HypC/HybG/HupF chaperone and an antibody Fv: a walk through the swaps

The target is a HypC/HybG/HupF family hydrogenase formation chaperone from Gammaproteobacteria.

Target sequence: MCLGIPAKVISILDKENGTALVETGGVRREACVSLLSLQGKSINDLIGEWVLLHVGFAMAIIDQQEALDTLALIASLDGIDANND

Starting antibody Fv, VH then VL, each chain numbered straight through from 1: VH: EVQLQESGPSLVKPSQTLSLTCSVTGDSDPYYEYSWIRKFPGNKLEYMGYIFGSEETQYHPSLKSRISITRDTSKNQYYLQLNSVTTEDTATYYCARGDGEYWGQGTSVTVSS VL: DIVLTQSPATLSVTPGDSVSLSCRASQSVFKLLHWYQQKSHESPRLLIKYSDKLVSGIPSRFSGSGSGTDFTLSINSVETEDFGMYFCQQDLSFPFTFGGGTKLEIK

A model of the two together, with the target as the first chain:
Amino acid sequence: MCLGIPAKVISILDKENGTALVETGGVRREACVSLLSLQGKSINDLIGEWVLLHVGFAMAIIDQQEALDTLALIASLDGIDANND
Amino acid sequence: EVQLQESGPSLVKPSQTLSLTCSVTGDSDPYYEYSWIRKFPGNKLEYMGYIFGSEETQYHPSLKSRISITRDTSKNQYYLQLNSVTTEDTATYYCARGDGEYWGQGTSVTVSS
Amino acid sequence: DIVLTQSPATLSVTPGDSVSLSCRASQSVFKLLHWYQQKSHESPRLLIKYSDKLVSGIPSRFSGSGSGTDFTLSINSVETEDFGMYFCQQDLSFPFTFGGGTKLEIK
């Protein structure tokens, strides 16, 4: 299944290389945010946003409802990943 | 400057609900998560749970059946409710911003008959 | 739950000594390990975040190192104001956990 995993941006770890700390279900990991279009905003403006992760890269900024819907879809298809605390 | 202050009762009887308030002033960034952490006698710290600006929460598994963390954005306040307390809930309770850089002064709560 | 084990439990030193405090995690926390100081009747004070990043306003005599499971907080030339409790904390996976603490006391 090639669905992205929603995650909330907790903090920016490295502005120059575009590395952020993200969280899904109470579990944190590093992710690359350098592929996102910021449309002139600071990378720090990502803090608190939801992103869609694919293989350690944030591919899109999504809103909270879209994030929750995607997590629910993942749970219905796999039964495992939505419970990843 | 960001400042946090806990308020609530210092004495609660067993089986009652402990209710605490964290008042936040000076916060320049509205979307930080806020946490409740307690320190037991003997210097053991426990991360009780946290709430995001989106109101999504995480609760320590041992507390999940009796804890509630909520917020009132208009007052910039965060609330802890802990139901059915016992003497084992006697601790100093802290609220903190999720990055760990700002903590309240702590409020001592004793659970005793 | 990720268990953090701090050693030694107590460290008795004379001001001017240099010391190292250990924190070991039961599984890798990568660099998501933070150090706090707590003096009597005070709130915890964040010293080091992400294993080795000194927090603004903290004296440069404090430093941190480590990754994975083994972490060290170092204090170069301890001052009288440094005595108190030191805790490590991980925020890789909830429940986030603290170590049992190291008490730094005057010899």

All the structures and binding outcomes in this talk are computer predictions; none comes from an assay.

1. Trial 1 takes the starting design as the baseline and makes two swaps, VH F52M + VL Y50M. The pair scores far below the baseline in predicted binding, so neither is kept. In the baseline, VH F52, in CDR-H2, packs against K8, I10 and E23 of the target. VL Y50, in CDR-L2, hydrogen-bonds to target S11 and packs on L13 and L21. The model cannot place the variant reliably, so its new contacts are unknown. Methionine is greasy but has no aromatic ring, and that shared loss may be the reason.

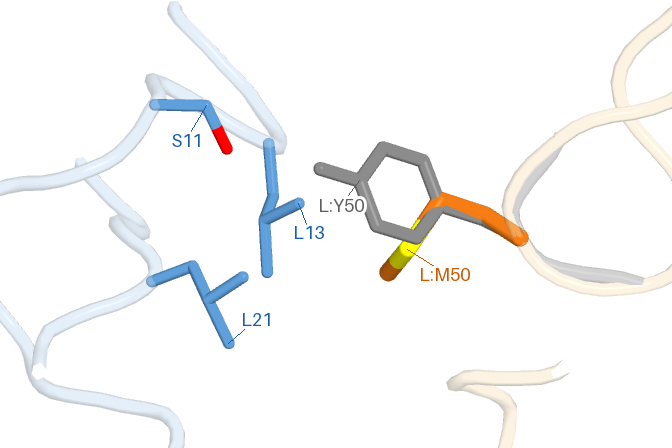
Close-up of VL Y50M near target S11, L13 and L21, with the old side chain in gray, the new one in orange and the target in blue. Only one of the repeated predictions is pictured each time, with dashes for its possible hydrogen bonds; the description keeps to bonds found in a majority of the models.

2. Trial 2 combines VH F52W + VH Q58S + VL S93Y. Predicted affinity decreases by a large margin, and the baseline stands. Before the swaps, F52 packs on K8, I10 and E23, VH Q58 (also CDR-H2) packs on target G26, and VL S93, in CDR-L3, only brushes G26 and V27. Afterwards the pose is too uncertain to read. Tryptophan and tyrosine are much larger than the residues they replace, so crowding is a possible reason, but the trial cannot say which swap does the harm.

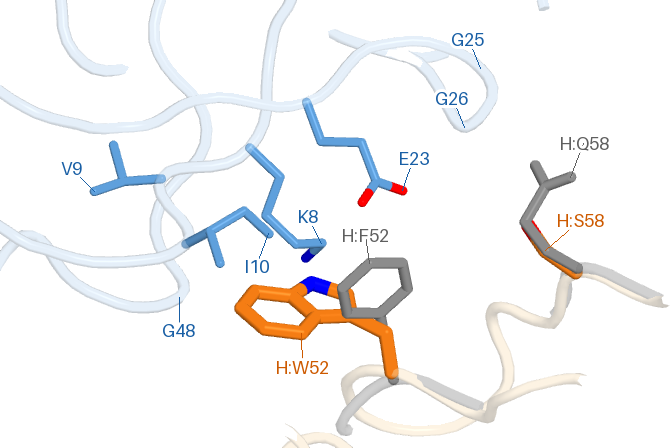
Close-up of VH F52W and VH Q58S, with target K8, I10, E23 and G26 among the residues drawn.

3. Trial 3 pairs VH S54Q + VL L92D. This is a far poorer predicted binder, and both swaps are dropped. VH S54, in CDR-H2, has only slight contact with target K8 and Q64. VL L92, in CDR-L3, shares a backbone-to-backbone hydrogen bond with R28. No trustworthy pose comes back for the variant. The contacts don't explain this result: by charge alone, an aspartate near R28 might even look attractive.

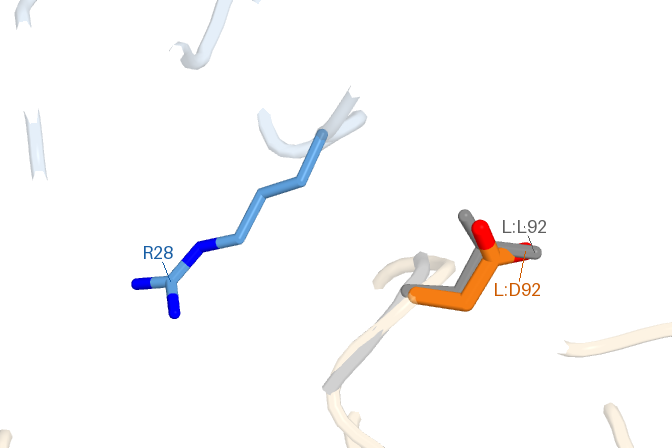
Close-up of VL L92D beside target R28.

4. Trial 4 makes three swaps, VH Y50R + VH S54L + VL Y50M. Against the baseline it scores far lower as a predicted binder, and nothing is carried forward. VH Y50, in CDR-H2, both hydrogen-bonds to and packs on target E23; S54 does little; VL Y50 holds S11, L13 and L21. The new arrangement can't be modelled with confidence. Arginine's positive charge might seem a good match for E23, but it gives up tyrosine's aromatic ring, which may matter more here.

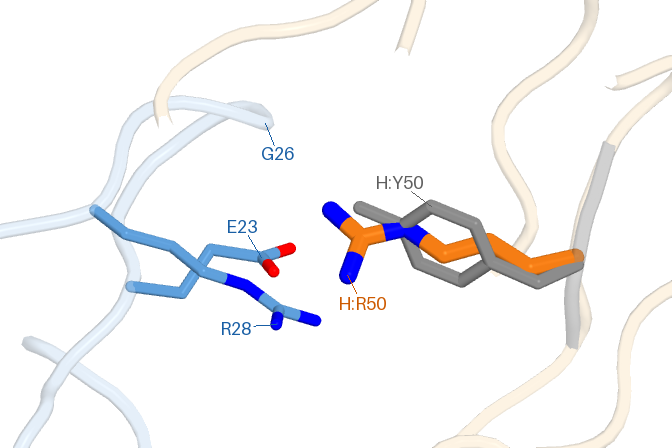
Close-up of VH Y50R with target E23, G26 and R28.

5. Trial 5 tries VH F52Y + VL Y50W. Predicted affinity again decreases greatly, and the baseline is still the starting design. Both swaps keep an aromatic ring, at the position that packs on K8, I10 and E23 and at the one that contacts S11, L13 and L21. The variant's pose is unreliable, so we can't see what replaces those contacts. One possible reason is that tyrosine brings a polar hydroxyl to a spot where plain phenylalanine packs partly on greasy I10.

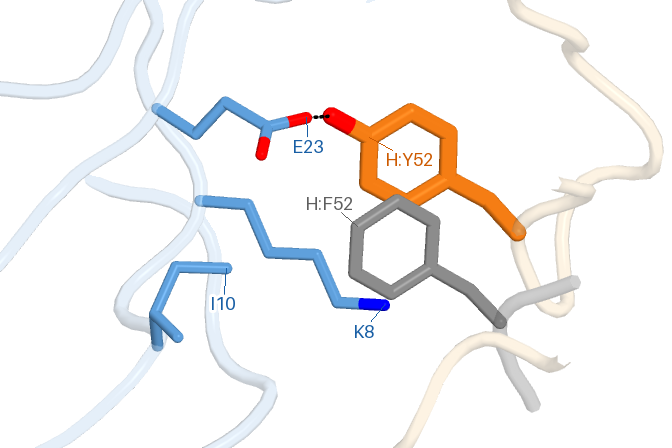
Close-up of VH F52Y with target K8, I10 and E23.

6. Trial 6 brings in VH G53Q + VL L92H. It is a better predicted binder, and both swaps join the baseline. VH 53, in CDR-H2, has no lasting contact with the target before or after. At VL 92 the backbone hydrogen bond with R28 stays, and the histidine side chain adds a hydrogen bond to R28's backbone. Elsewhere, VH Y31 now packs on target I47. Histidine can form a polar contact that leucine cannot, which probably helps, though G53Q was not tested separately.

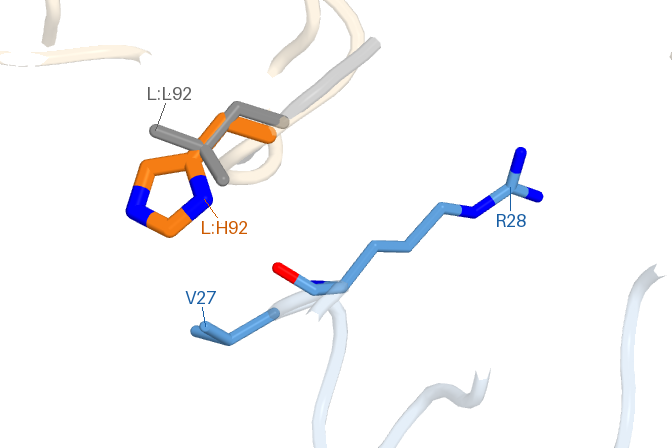
Close-up of VL L92H with target V27 and R28.

7. Trial 7 puts three swaps on the new baseline, VH F52I + VL D91Y + VL F96N. It scores far below that baseline in the predictions, and all three are set aside. F52 packs on K8, I10 and E23. VL D91, in CDR-L3, forms a salt bridge with R28, and VL F96, in the same loop, packs on R28. The model settles on no clear pose for the variant. Tyrosine has no negative charge to offer R28, a likely cost, but the other two swaps could be just as responsible.

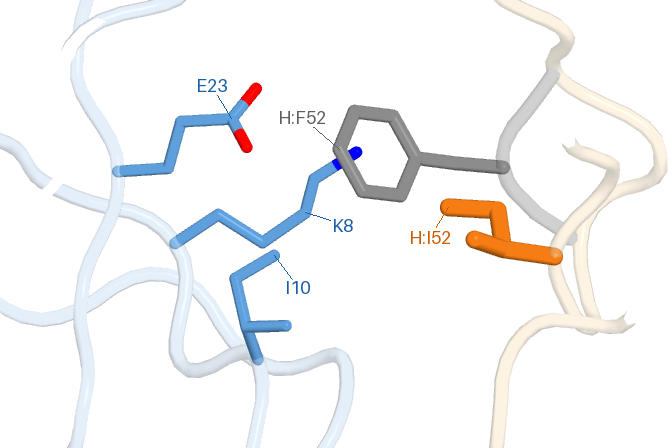
Close-up of VH F52I with target K8, I10 and E23.

8. Trial 8 is a single swap, VH F52L. Predicted affinity decreases, less drastically than in the trial before, and the baseline keeps F52. This time the pose can be read. Leucine still packs on I10 but loses K8 and E23. VH Y50 no longer packs on E23, and the salt bridge between VL D91 and R28 is gone, while VH Y31 gains a hydrogen bond to target D45. Leucine is smaller and has no ring, so it probably covers less of this patch.

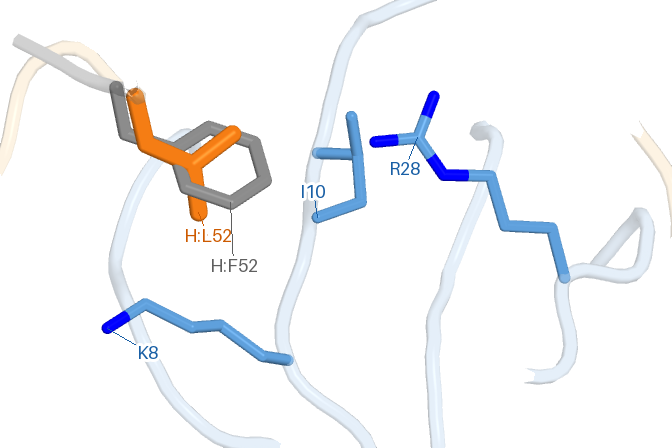
Close-up of VH F52L with target K8, I10 and R28.

9. Trial 9 joins VH E56R + VL L32E. The result is a far poorer predicted binder, and neither swap is kept. In the baseline, VH E56, in CDR-H2, forms a salt bridge with K8 and packs on target W50. VL L32, in CDR-L1, packs on L21 and R28. No dependable pose emerges for the variant. Arginine would set a positive charge against the positive K8, and that repulsion is a likely reason, though L32E may share the blame.

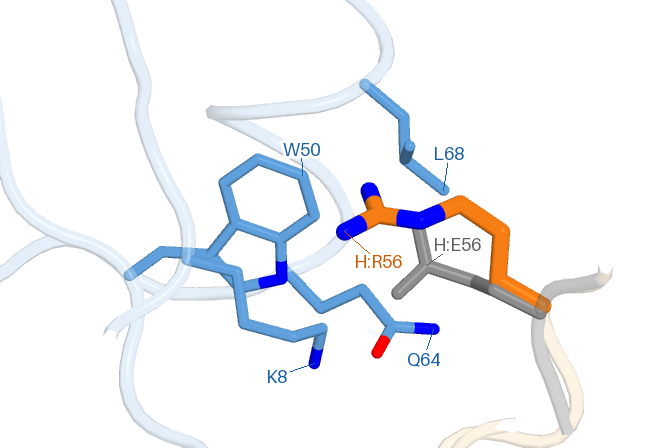
Close-up of VH E56R with target K8, W50, Q64 and L68.

10. Trial 10 is one swap, VL S93M. It scores above the baseline as a predicted binder, and the methionine is carried forward. Serine at this CDR-L3 position makes only passing contact with G26 and V27. Methionine packs properly on V27. The likely reason is simple: a longer, greasy side chain suits a greasy neighbour. With nothing else changed, the gain belongs to this swap.

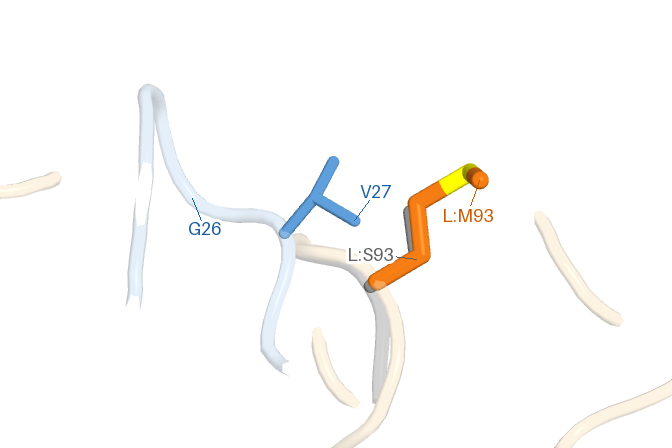
Close-up of VL S93M with target G26 and V27.

11. Trial 11 sets VH Y50G + VL L32F on the updated baseline. Predicted affinity falls a long way, and both are dropped. The phenylalanine does widen its contacts, packing on L21, R28 and now R29. VH Q58 also picks up a hydrogen bond to E23. But glycine at VH 50 has no steady contact with the target, where tyrosine had hydrogen-bonded to and packed on E23. Glycine has no side chain to do that job, which probably outweighs the gains.

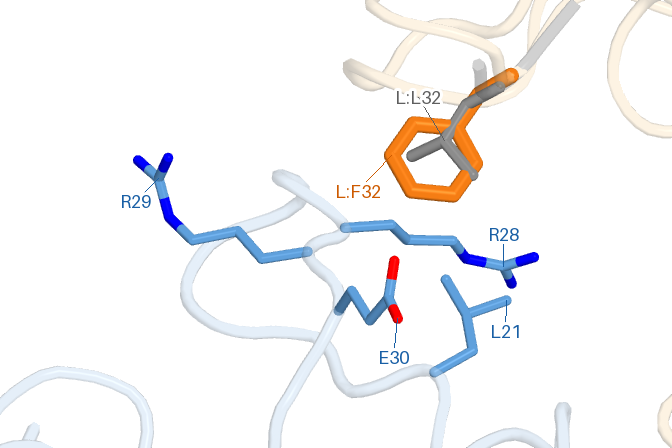
Close-up of VL L32F with target L21, R28, R29 and E30.

12. Trial 12 makes three swaps, VH Q58L + VL L32M + VL H92W. The combination is a much poorer predicted binder, so the baseline is unchanged. Q58 now lies only lightly against E23, G25 and G26, L32 packs on L21 and R28, and H92 holds R28 through both its backbone and its side chain. The variant's pose can't be trusted. Tryptophan is much bulkier than histidine, so it may not fit beside R28, but three changes at once leave the cause open.

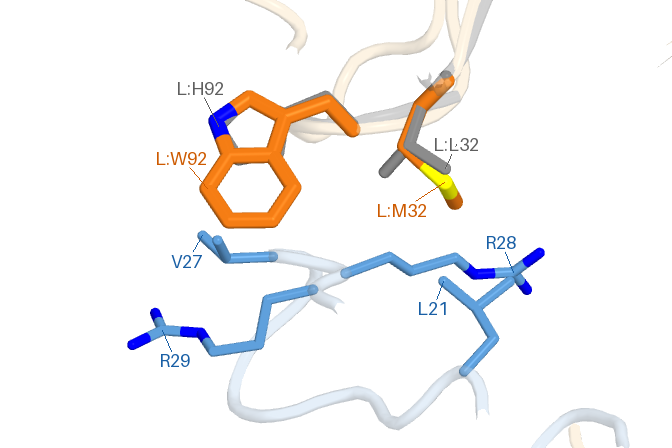
Close-up of VL H92W and VL L32M with target L21, V27, R28 and R29.

13. Trial 13 tests VH E33R alone. It scores far below the baseline in predicted binding, and E33 stays. This glutamate, in CDR-H1, forms a salt bridge with target R28. The model finds no firm pose once it is arginine. Here the inference is fairly strong: an attractive pair of opposite charges becomes two positive charges that repel.

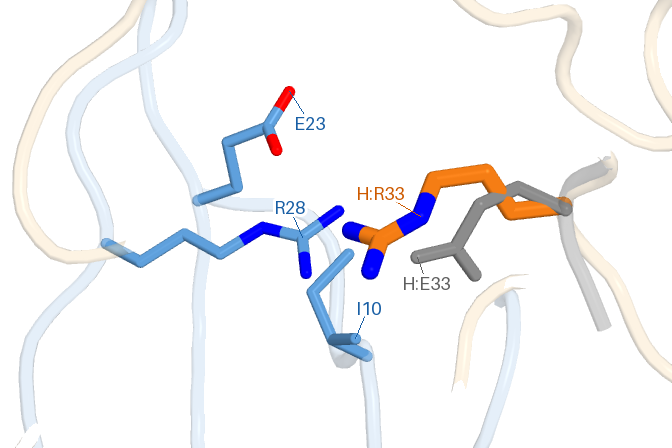
Close-up of VH E33R with target I10, E23 and R28.

14. Trial 14 combines VH S54V + VH E56D + VL F96W. It is a better predicted binder, and all three swaps enter the baseline. S54 loses a hydrogen bond to K8, and valine makes no steady contact. Aspartate at 56 forms a salt bridge with K8, which the glutamate was barely touching in this baseline. Tryptophan at VL 96 still packs on R28. Around them, VH Y32 now packs on S11 and I47, and F52 reaches G48. Against that, Y31 leaves I47, VH Y50 stops packing on E23, and D91 loses its salt bridge with R28. The restored charge pair at K8 may help, but the contacts don't settle which swap matters.

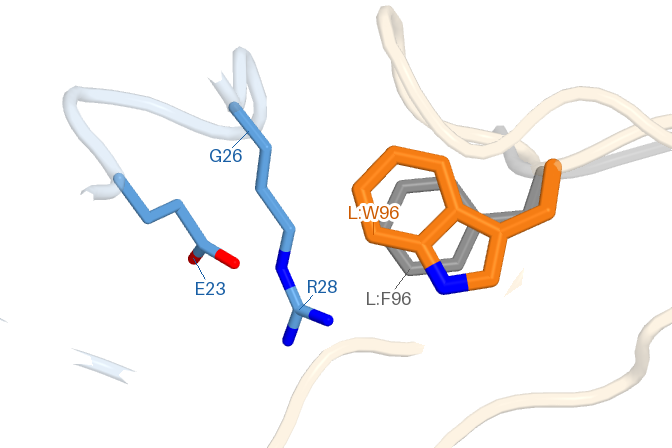
Close-up of VL F96W with target E23, G26 and R28.

15. Trial 15 makes three swaps, VH Y50F + VH F52G + VL W96M. Predicted affinity decreases sharply, and none is kept. Y50 hydrogen-bonds to E23, F52 now packs on K8, I10, I47 and G48, and W96 packs on R28. The variant's pose is not reliable. Glycine removes the whole side chain at 52, a likely loss, although the other two swaps may add to it.

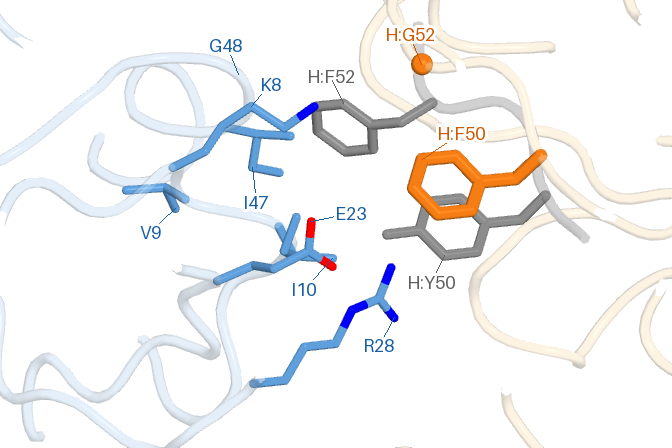
Close-up of VH F52G and VH Y50F, with target K8, I10, E23, I47 and G48 among the residues drawn.

16. Trial 16 tries VH Y32R + VH D56E + VL Y50F. It scores level with the baseline in the predictions, so the baseline stays as it is. Arginine at 32, in CDR-H1, loses S11 but keeps I47 and adds a side-chain hydrogen bond to I47's backbone. Glutamate keeps the salt bridge with K8, and phenylalanine still packs on L13. VL L32 trades L21 for R29. The mostly preserved contacts fit an even result.

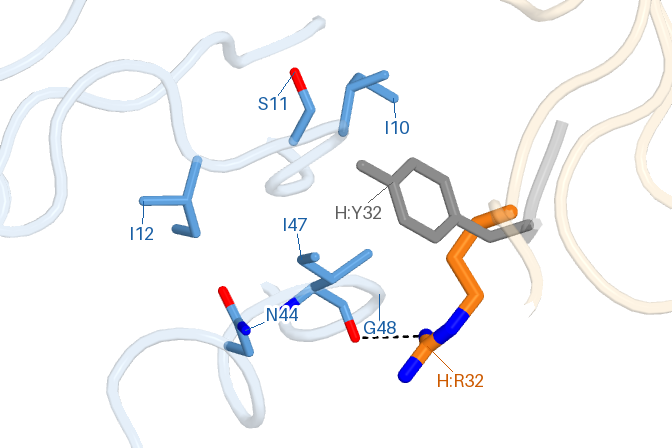
Close-up of VH Y32R, with target S11, N44, I47 and G48 among the residues drawn.

17. Trial 17 pairs VH F52L + VH D56T. This is a far poorer predicted binder, and both swaps are rejected. Leucine keeps K8 and I10 but loses I47 and G48. Threonine only grazes K8, and Y32 comes off S11. The salt bridge between VL D91 and R28 returns, yet doesn't rescue the design. Threonine has no charge to pair with K8, which probably adds to the cost of losing the ring at 52.

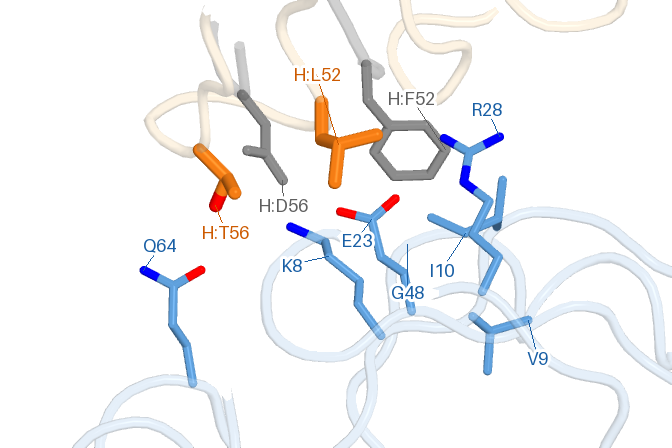
Close-up of VH F52L and VH D56T, with target K8, I10, E23 and G48 among the residues drawn.

The best design is therefore the baseline set in trial 14, with VH G53Q + S54V + E56D and VL L92H + S93M + F96W. It scores far above the start as a predicted binder.

Final design, VH then VL: VH: EVQLQESGPSLVKPSQTLSLTCSVTGDSDPYYEYSWIRKFPGNKLEYMGYIFQVEDTQYHPSLKSRISITRDTSKNQYYLQLNSVTTEDTATYYCARGDGEYWGQGTSVTVSS VL: DIVLTQSPATLSVTPGDSVSLSCRASQSVFKLLHWYQQKSHESPRLLIKYSDKLVSGIPSRFSGSGSGTDFTLSINSVETEDFGMYFCQQDHMFPWTFGGGTKLEIK

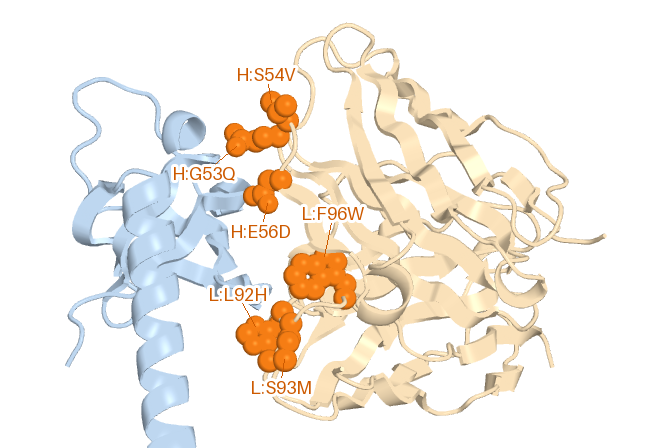
The whole final complex, target in pale blue and binder in pale orange, with the side chains that differ from the start as orange spheres.

So what does this target want? The predictions favor acids facing its positive residues. VH 33 should stay glutamate, opposite R28; arginine alone there is heavily penalized. VH 56 favors aspartate or glutamate for K8, while arginine and threonine appear only in losing combinations.

VH 52 favors phenylalanine. Leucine alone is worse, and every other replacement lost in company. VH Y50, facing E23, also looks worth keeping, though its replacements were never tested alone.

On the light chain, methionine at 93 is the clearest gain, packing on V27. Histidine at 92 suits R28's backbone, and an aromatic at 96 suits R28, but both came in with other swaps. Leucine at 32 is the safe choice. At 50, tyrosine or phenylalanine looks acceptable, while methionine and tryptophan appear only in losing sets.

Avoid placing positive charge against K8 or R28, and avoid trimming the ring at VH 52. Be wary, too, of counting contacts: trial 11 gains some and still falls far behind.